The target is a type II toxin-antitoxin system HicB family antitoxin from a Betaproteobacteria bacterium.

Target sequence: MTFFVEGLSRHHEPETQVRRIGEYQTVAEAIAVAQRTVDEFLRRERKPGMDAKALFSHYQAHGEYPFIFRDDDKTINVPGFNHAHYAMIRAAELCGGKK

Starting minibinder sequence: SVSERYRRFAESVQERLDELFEEAIEGDVSPEEFEAELEELLDRLNEAVDRRFPGEEEIASQLKRRIRLLARQYKAIFDFLQEEESQ

The predicted pose of the binder on its target:
Amino acid sequence: MTFFVEGLSRHHEPETQVRRIGEYQTVAEAIAVAQRTVDEFLRRERKPGMDAKALFSHYQAHGEYPFIFRDDDKTINVPGFNHAHYAMIRAAELCGGKK
Amino acid sequence: SVSERYRRFAESVQERLDELFEEAIEGDVSPEEFEAELEELLDRLNEAVDRRFPGEEEIASQLKRRIRLLARQYKAIFDFLQEEESQ
Repeated sequence: MTFFVEGLSRHHEPETQVRRIGEYQTVAEAIAVAQRTVDEFLRRERKPGMDAKALFSHYQAHGEYPFIFRDDDKTINVPGFNHAHYAMIRAAELCGGKK
Repeated sequence: SVSERYRRFAESVQERLDELFEEAIEGDVSPEEFEAELEELLDRLNEAVDRRFPGEEEIASQLKRRIRLLARQYKAIFDFLQEEESQ
């Protein structure tokens, strides 16, 4: 069973908005890679004084959105991992919010 | 040029999806209705790709893949907002 992770960067030129991030044997590996993609952006881009809302808004405008596929998944339904939900939680954690 | 046509088409796709999303939010459209509207729009956009880029299979394939990912992005945000409202 193979899971694919692809990244969408809406702010890039159309020809480079989509990249293949990788292929993985388990959904857990794919989720970990998708989470890492978001985490690396948030940690790199956070500046002193940014609150969680500002960091999340920055991610929405400039970040890469990972999506997980199983084989030939052609639906628009987004199963298993939501990048926006994850990014919002992580932005709050990085900016000192309590769980 | 083909590159310029590609960019303009890609930008109009994003604008069209933005409009559908904003209308769905303001109209309190259900998640199921929004998914159906996205699928309908996706079908029309895929047909438009074939009309605008005949015989350019690689470009058309990349556009259709990008359109699907963009639609998934809007669906993910829509679902996220619905979960926030139900909590």

Every structure and binding outcome here is a computed prediction, not a measurement.

## Mutant 1

In what direction, if any, would L to F at position 69 and F to R at position 80 of the binder move binding?

Sharply downward, by prediction. In the parent sequence, both sit on helix 3: L69 rests against the target's E6, V18 and F67, and F80 against its F56, A84, H85 and M88. The mutant has no reliable bound structure. A ring may crowd the first site, and a charge may suit the largely nonpolar second site poorly.

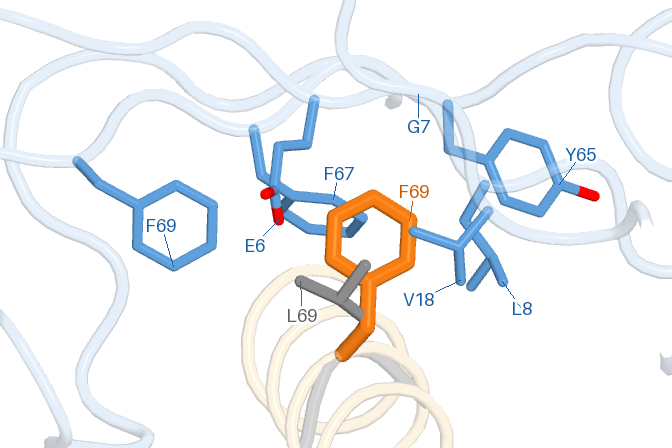
L to F at position 69, overlaid on the parent's pose near target E6, V18 and F67, with the old side chain gray, the new one orange and target residues blue. Here and below, any dashes link polar atoms that lie close in one sampled model; a bond that most other predictions lack is treated as absent in the text.

## Mutant 2

Could K to R at position 75 and F to Q at position 80 boost binding?

No, predicted binding falls steeply, and the mutant cannot be placed with confidence. The binder's K75 only grazes target I76, and arginine keeps its charge. Trading the well-packed F80 ring for a polar amide is the likelier cause, though it is not tested alone.

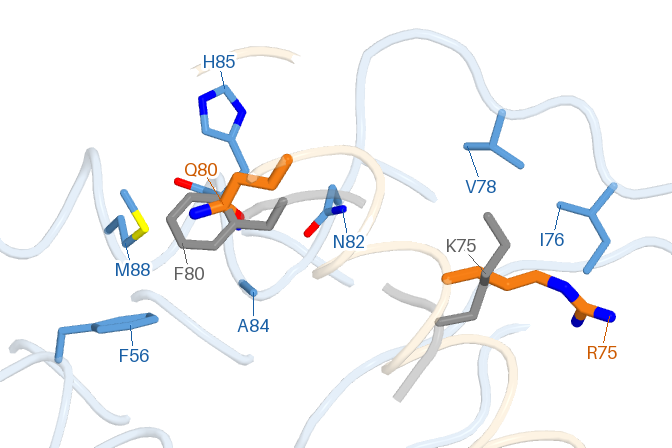
F to Q at position 80 and K to R at position 75, with target F56, I76, H85 and M88.

## Mutant 3

Would A to G at position 71 and A to F at position 76 be worth keeping?

No, modelled binding declines greatly, leaving no dependable pose. The binder's A71 hardly reaches target I76, while its A76 makes a backbone hydrogen bond to target N82. Glycine may loosen helix 3, and phenylalanine may not fit where the backbone comes so close.

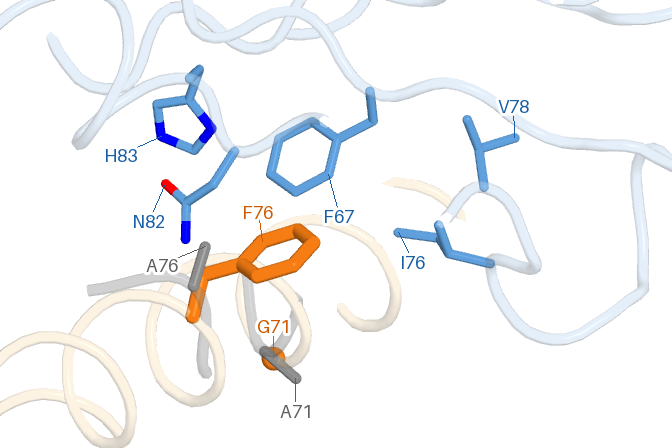
A to F at position 76 and A to G at position 71, with target F67, I76 and N82.

## Mutant 4

What verdict would you give Q to T at position 14, R to Y at position 65 and A to Y at position 76?

Strongly unfavourable in the prediction, with the binding mode unresolved. The binder's Q14, on helix 1, just brushes target R10. Its R65 lies near the like charge of target R20 but forms a salt bridge with target E6, which tyrosine cannot make. Another ring at position 76 may add crowding.

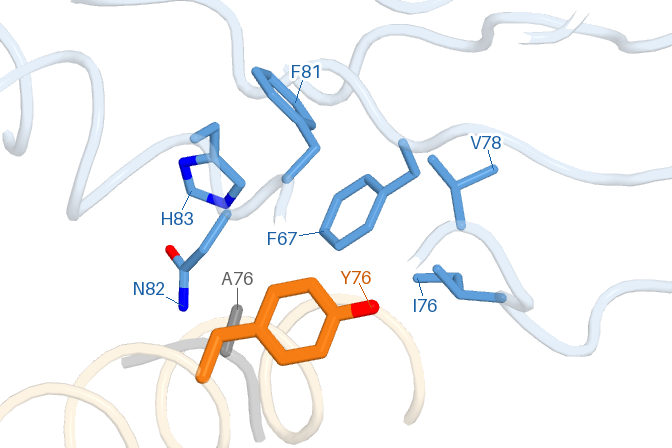
A to Y at position 76, with target F67, N82 and H83.

## Mutant 5

Might a binder with R to Q at position 68, L to Q at position 70 and R to V at position 72 bind more poorly?

Yes, much poorer binding is expected, and no convincing complex emerges. In the parent sequence, R68 touches target K74, and L70 lies against target L8 and R10. The binder's R72 meets the target's F67, I76 and V78, pairs with its D73 and hydrogen-bonds to its T75 backbone. Which change matters most is unclear.

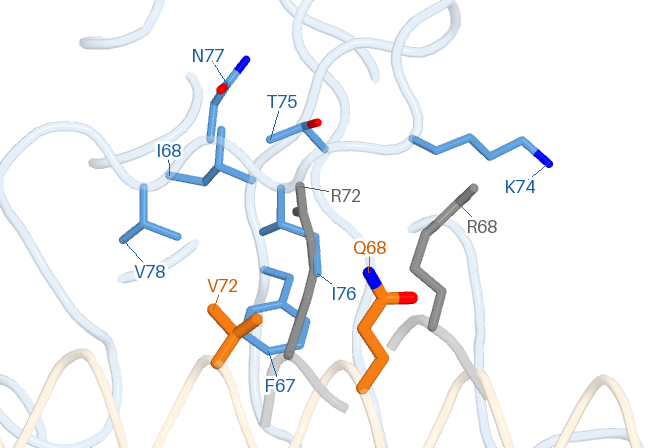
R to V at position 72 and R to Q at position 68, with target F67, K74, T75 and I76.

## Mutant 6

Which way, if any, would E to P at position 39, L to K at position 70 and I to V at position 77 move binding?

Far downward in the model, with no trustworthy pose. The binder's E39 leans on target I76 from helix 2, which proline could distort. Lysine puts a charge beside target L8 and R10, while binder I77 only skims target Q60, H83 and A84.

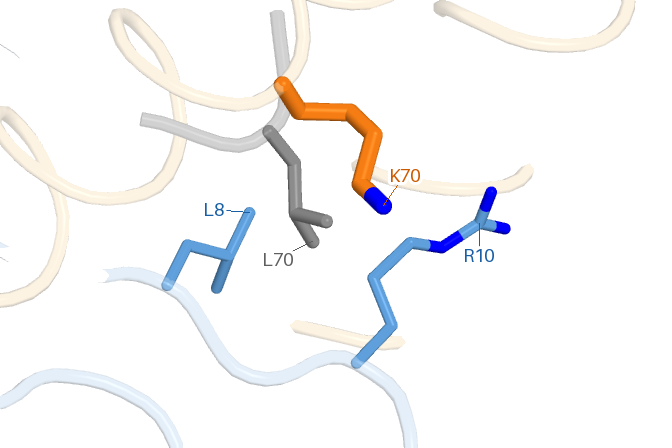
L to K at position 70, with target L8 and R10.

## Mutant 7

Could D to N at position 18 and A to I at position 76 strengthen binding?

No, they likely reduce it greatly, and the predicted placement is uncertain. Asparagine removes the charge behind binder D18's salt bridge to target R10. Isoleucine is the third larger residue at position 76 to appear in a much weaker design, which suggests tight space near target N82.

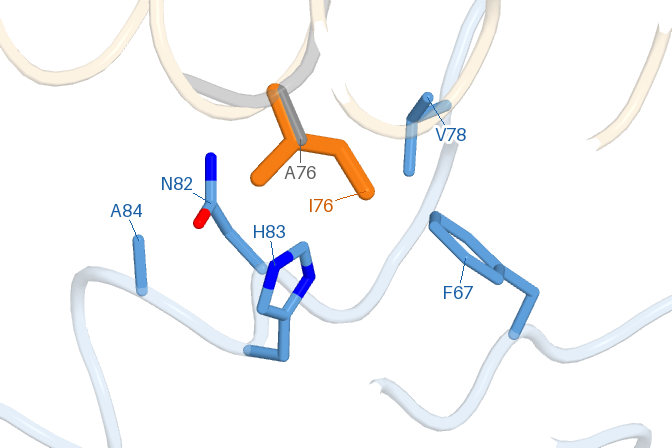
A to I at position 76, overlaid on the parent's pose near target F67, N82 and H83.

## Mutant 8

Would E to H at position 35, D to Y at position 79 and E to Y at position 84 be worth adopting?

No, predicted binding declines, and the pose is in doubt. The binder's E35 rests on target I76, while its D79 and E84 make only glancing contact with target N82 and M88, respectively. Three negative charges give way to rings, but these few contacts do not explain the loss.

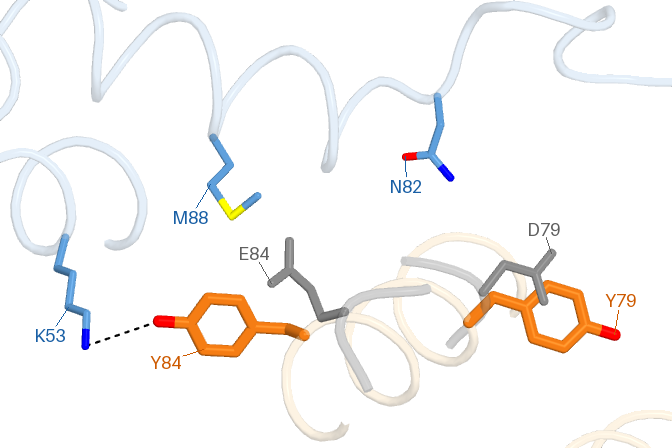
E to Y at position 84 and D to Y at position 79, with target K53, N82 and M88.

## Mutant 9

What verdict would you give L to K at position 70 by itself?

Very unfavourable; computed binding drops far, with no secure pose. This substitution alone could therefore account for mutant 6. Lysine probably covers target L8 less well than branched leucine does, and its compact charge may sit badly beside target R10.

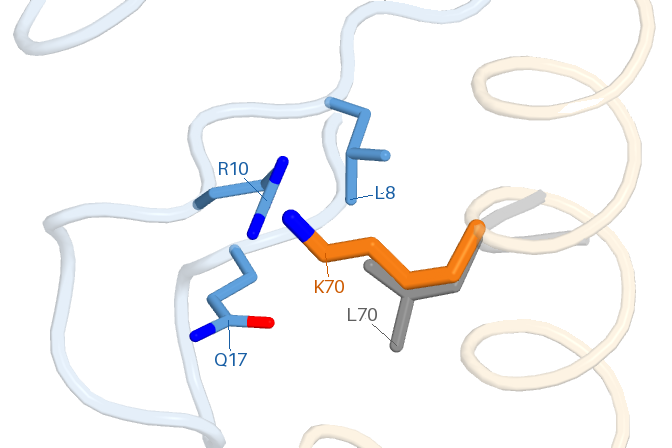
L to K at position 70, overlaid on the parent's pose near target L8, R10 and Q17.

## Mutant 10

Might L to M at position 69 make the binder bind more poorly?

Yes, poorer binding is expected, and the arrangement of the complex is uncertain. Methionine is also nonpolar, but longer and more flexible. The site formed by target E6, V18 and F67 seems to care about leucine's shape as well as its hydrophobicity.

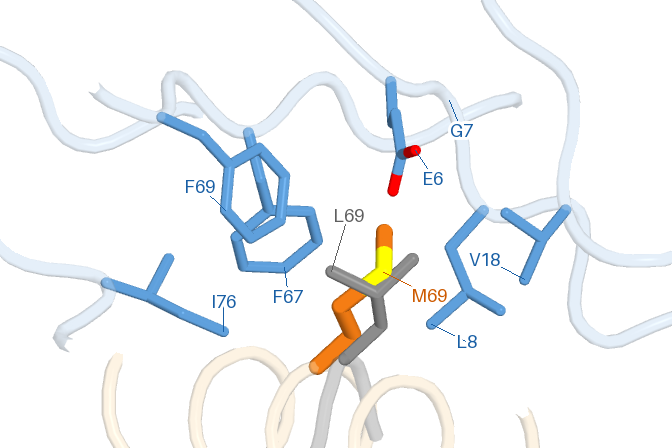
L to M at position 69, with target E6, V18 and F67.

## Mutant 11

In what direction, if any, would Q to R at position 14, L to P at position 69 and F to W at position 80 move binding?

Steeply downward, by prediction, with no credible bound structure. Proline removes the binder's L69 side chain and probably kinks helix 3. That could mask any effect of arginine near target R10, or of a larger ring against target F56 and M88.

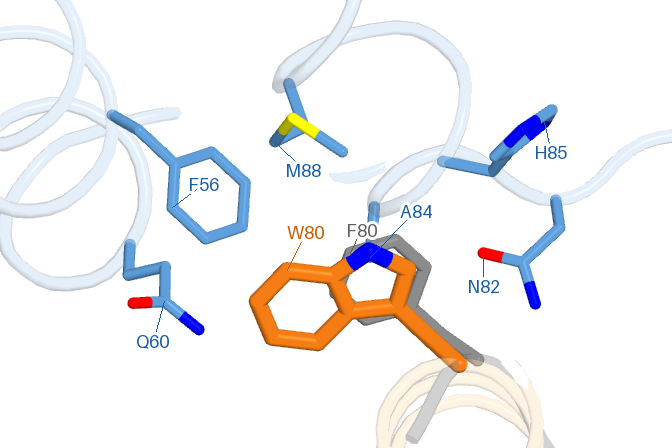
F to W at position 80, overlaid on the parent's pose near target F56, A84, H85 and M88.

## Mutant 12

Could R to Y at position 72 and Q to A at position 73 boost binding?

No, predicted binding stays about level, and the parent sequence is retained. The binder's Y72 touches target F67 and T75 but lacks arginine's salt bridge and hydrogen bond. Its A73 keeps target Y65 and F67, giving up glutamine's contact with target L8 and hydrogen bond to target R10. Helix 2 also leaves target I76. The lost contacts appear dispensable, or are somehow offset.

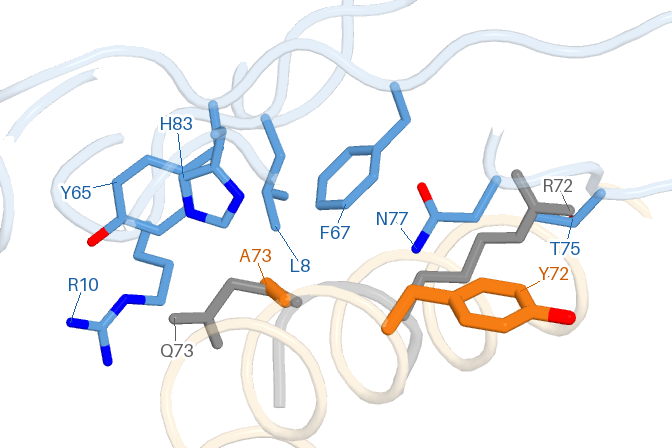
R to Y at position 72 and Q to A at position 73, with target R10, Y65, F67 and T75.

## Mutant 13

If Q to N at position 73 were adopted, would it be worth keeping?

Yes, predicted binding improves greatly, and this becomes the parent sequence. The binder's N73 still nestles against target L8, Y65 and F67, but hydrogen-bonds to target H83 in place of R10. Binder D18 and Y74 also release target R10. Binder R68 moves from target K74 to F69, and binder R72 and K75 gain contacts with target I76. The shorter amide may let helix 3 seat better.

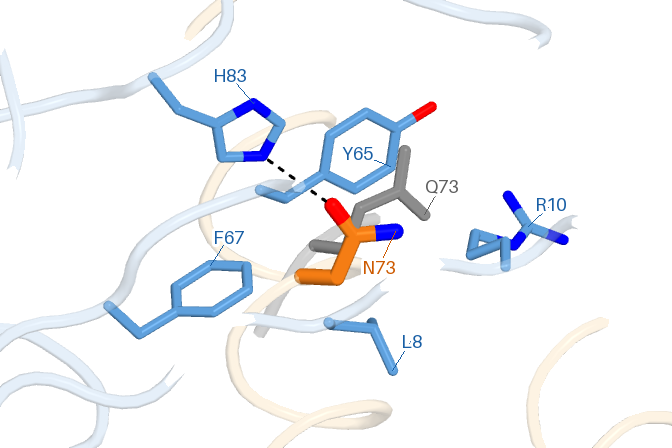
Q to N at position 73, with target L8, R10, Y65, F67 and H83.

## Mutant 14

What verdict would you give E to P at position 57 and R to L at position 66?

Highly favourable; modelled binding rises sharply, and both substitutions are carried forward. The binder's R66 touches target P14 and V18 and hydrogen-bonds to target Q17, whereas L66 lies against Q17 and V18. Binder S3 gains a hydrogen bond to target E15 and binder L70 gains contact with target R10, while binder R65 loses its salt bridge to target E6.

Leucine plausibly suits the nonpolar V18 surface. Position 57 makes no lasting target contact with either residue, but proline could steady the start of helix 3, so the credit cannot be assigned.

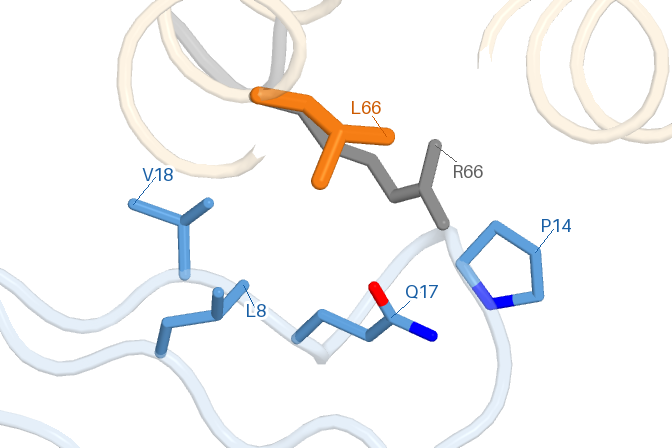
R to L at position 66, with target P14, Q17 and V18.

## Mutant 15

Might a binder with E to W at position 39 and L to K at position 69 bind more poorly?

Yes, far poorer binding is expected. The binder's W39 loses glutamate's contact with target I76. Its K69 still touches target E6 and V18 and gains a salt bridge to E6, but gives up leucine's contacts with target L8 and F67. Binder R68 loses target E6 and F69, and binder R72 its bond to the target's T75 backbone. The new ion pair seems a poor trade for nonpolar packing.

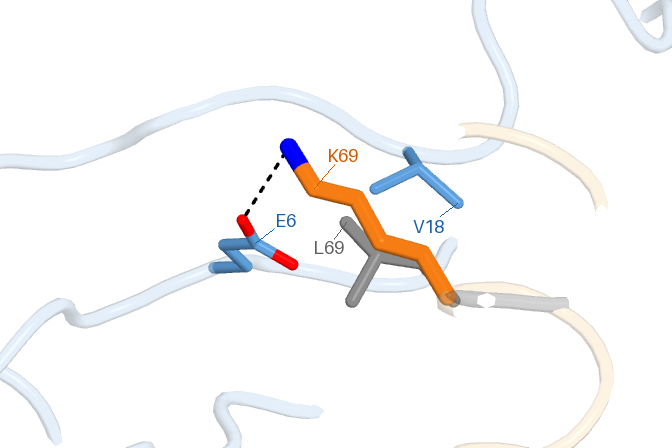
L to K at position 69, with the parent overlaid on the new pose near target E6 and V18.

## Mutant 16

Which way, if any, would S to L at position 3, Y to F at position 6 and R to A at position 72 move binding?

Upward, by prediction, making this the parent sequence. On helix 1, binder L3 replaces serine's hydrogen bond to target E15 with packing, and F6 keeps tyrosine's contacts with target P14 and E15. Binder A72 retains target F67 and I76, shedding arginine's contact with target F69, its salt bridge to target D73 and its bonds to the target backbone. Binder L66 reaches target P14, and binder E84 leaves target M88.

Arginine's polar network is evidently not essential here, though no single substitution can be credited with the gain.

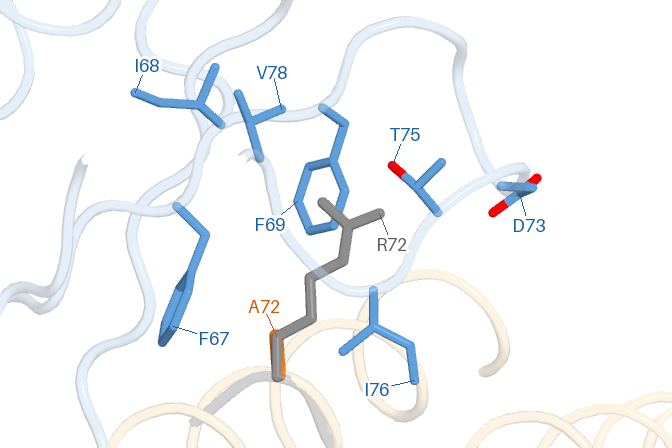
R to A at position 72, with target F67, F69, D73 and I76.

## Mutant 17

Could L to R at position 70, F to W at position 80 and E to D at position 84 boost binding?

No, predicted binding holds about level, so the parent sequence stays. The binder's W80 meets the same target residues as phenylalanine, and its D84 loses only a faint touch on target M88. Its R70 keeps target L8 and trades contact with target R10 for a hydrogen bond to target Q17, while binder Q14 loses its bond to R10. That new bond, or the changed background, may explain why arginine is tolerated where lysine was not.

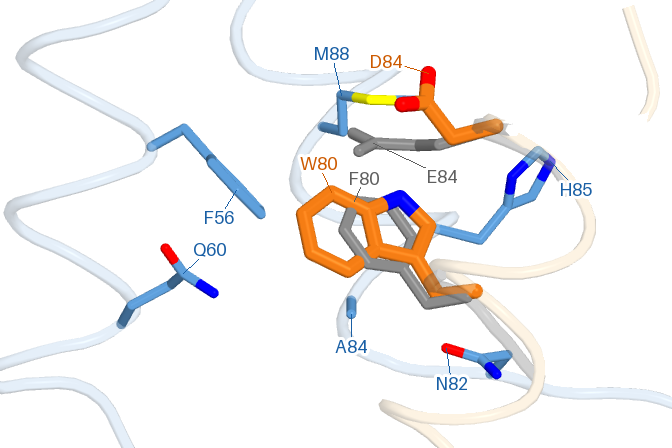
F to W at position 80 and E to D at position 84, with target F56, A84, H85 and M88.

## What the target wants

The best design is mutant 16, which has a confidently modelled interface and is predicted to bind far better than the start. It carries L3, F6, P57, L66, A72 and N73.

Final sequence: SVLERFRRFAESVQERLDELFEEAIEGDVSPEEFEAELEELLDRLNEAVDRRFPGEPEIASQLKRLIRLLAANYKAIFDFLQEEESQ

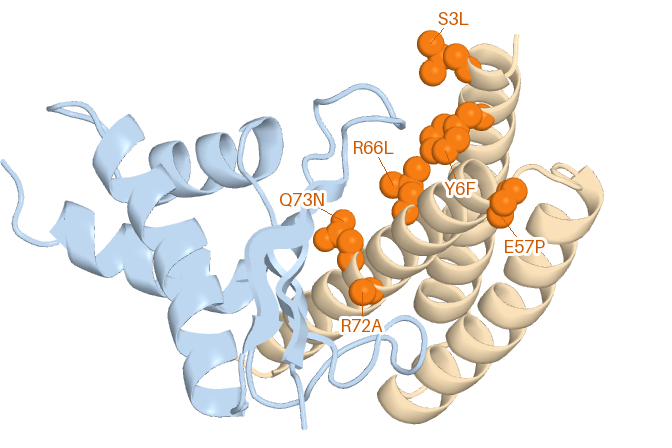
The final complex, with the target pale blue, the binder pale orange and side chains that differ from the start as orange spheres.

The predictions favour a mostly nonpolar face on helix 3, laid across the target's L8, V18 and F67. Leucine is preferred at binder position 69, where even methionine costs predicted binding, and it also serves at 66 and 70. The clearest single gain comes from asparagine at 73, whose short amide reaches target H83. Alanine suffices at 72. Position 76 appears to need a small residue, and 80 an aromatic ring against target F56, A84, H85 and M88, although both were changed only in combinations.

Around this core, the binder's L3, F6, R7 and A10 cover the target's E13 to E15 loop, with R7 pairing with both glutamates. Binder L38, E39 and L42 rest on target I76, and binder R65 and R68 form salt bridges with target E6.

The predictions argue against replacing the binder's L69 or putting lysine at 70. More tentatively, they disfavour bulk at 76, arginine or glutamine at 80, and proline within the contacting stretches of helix.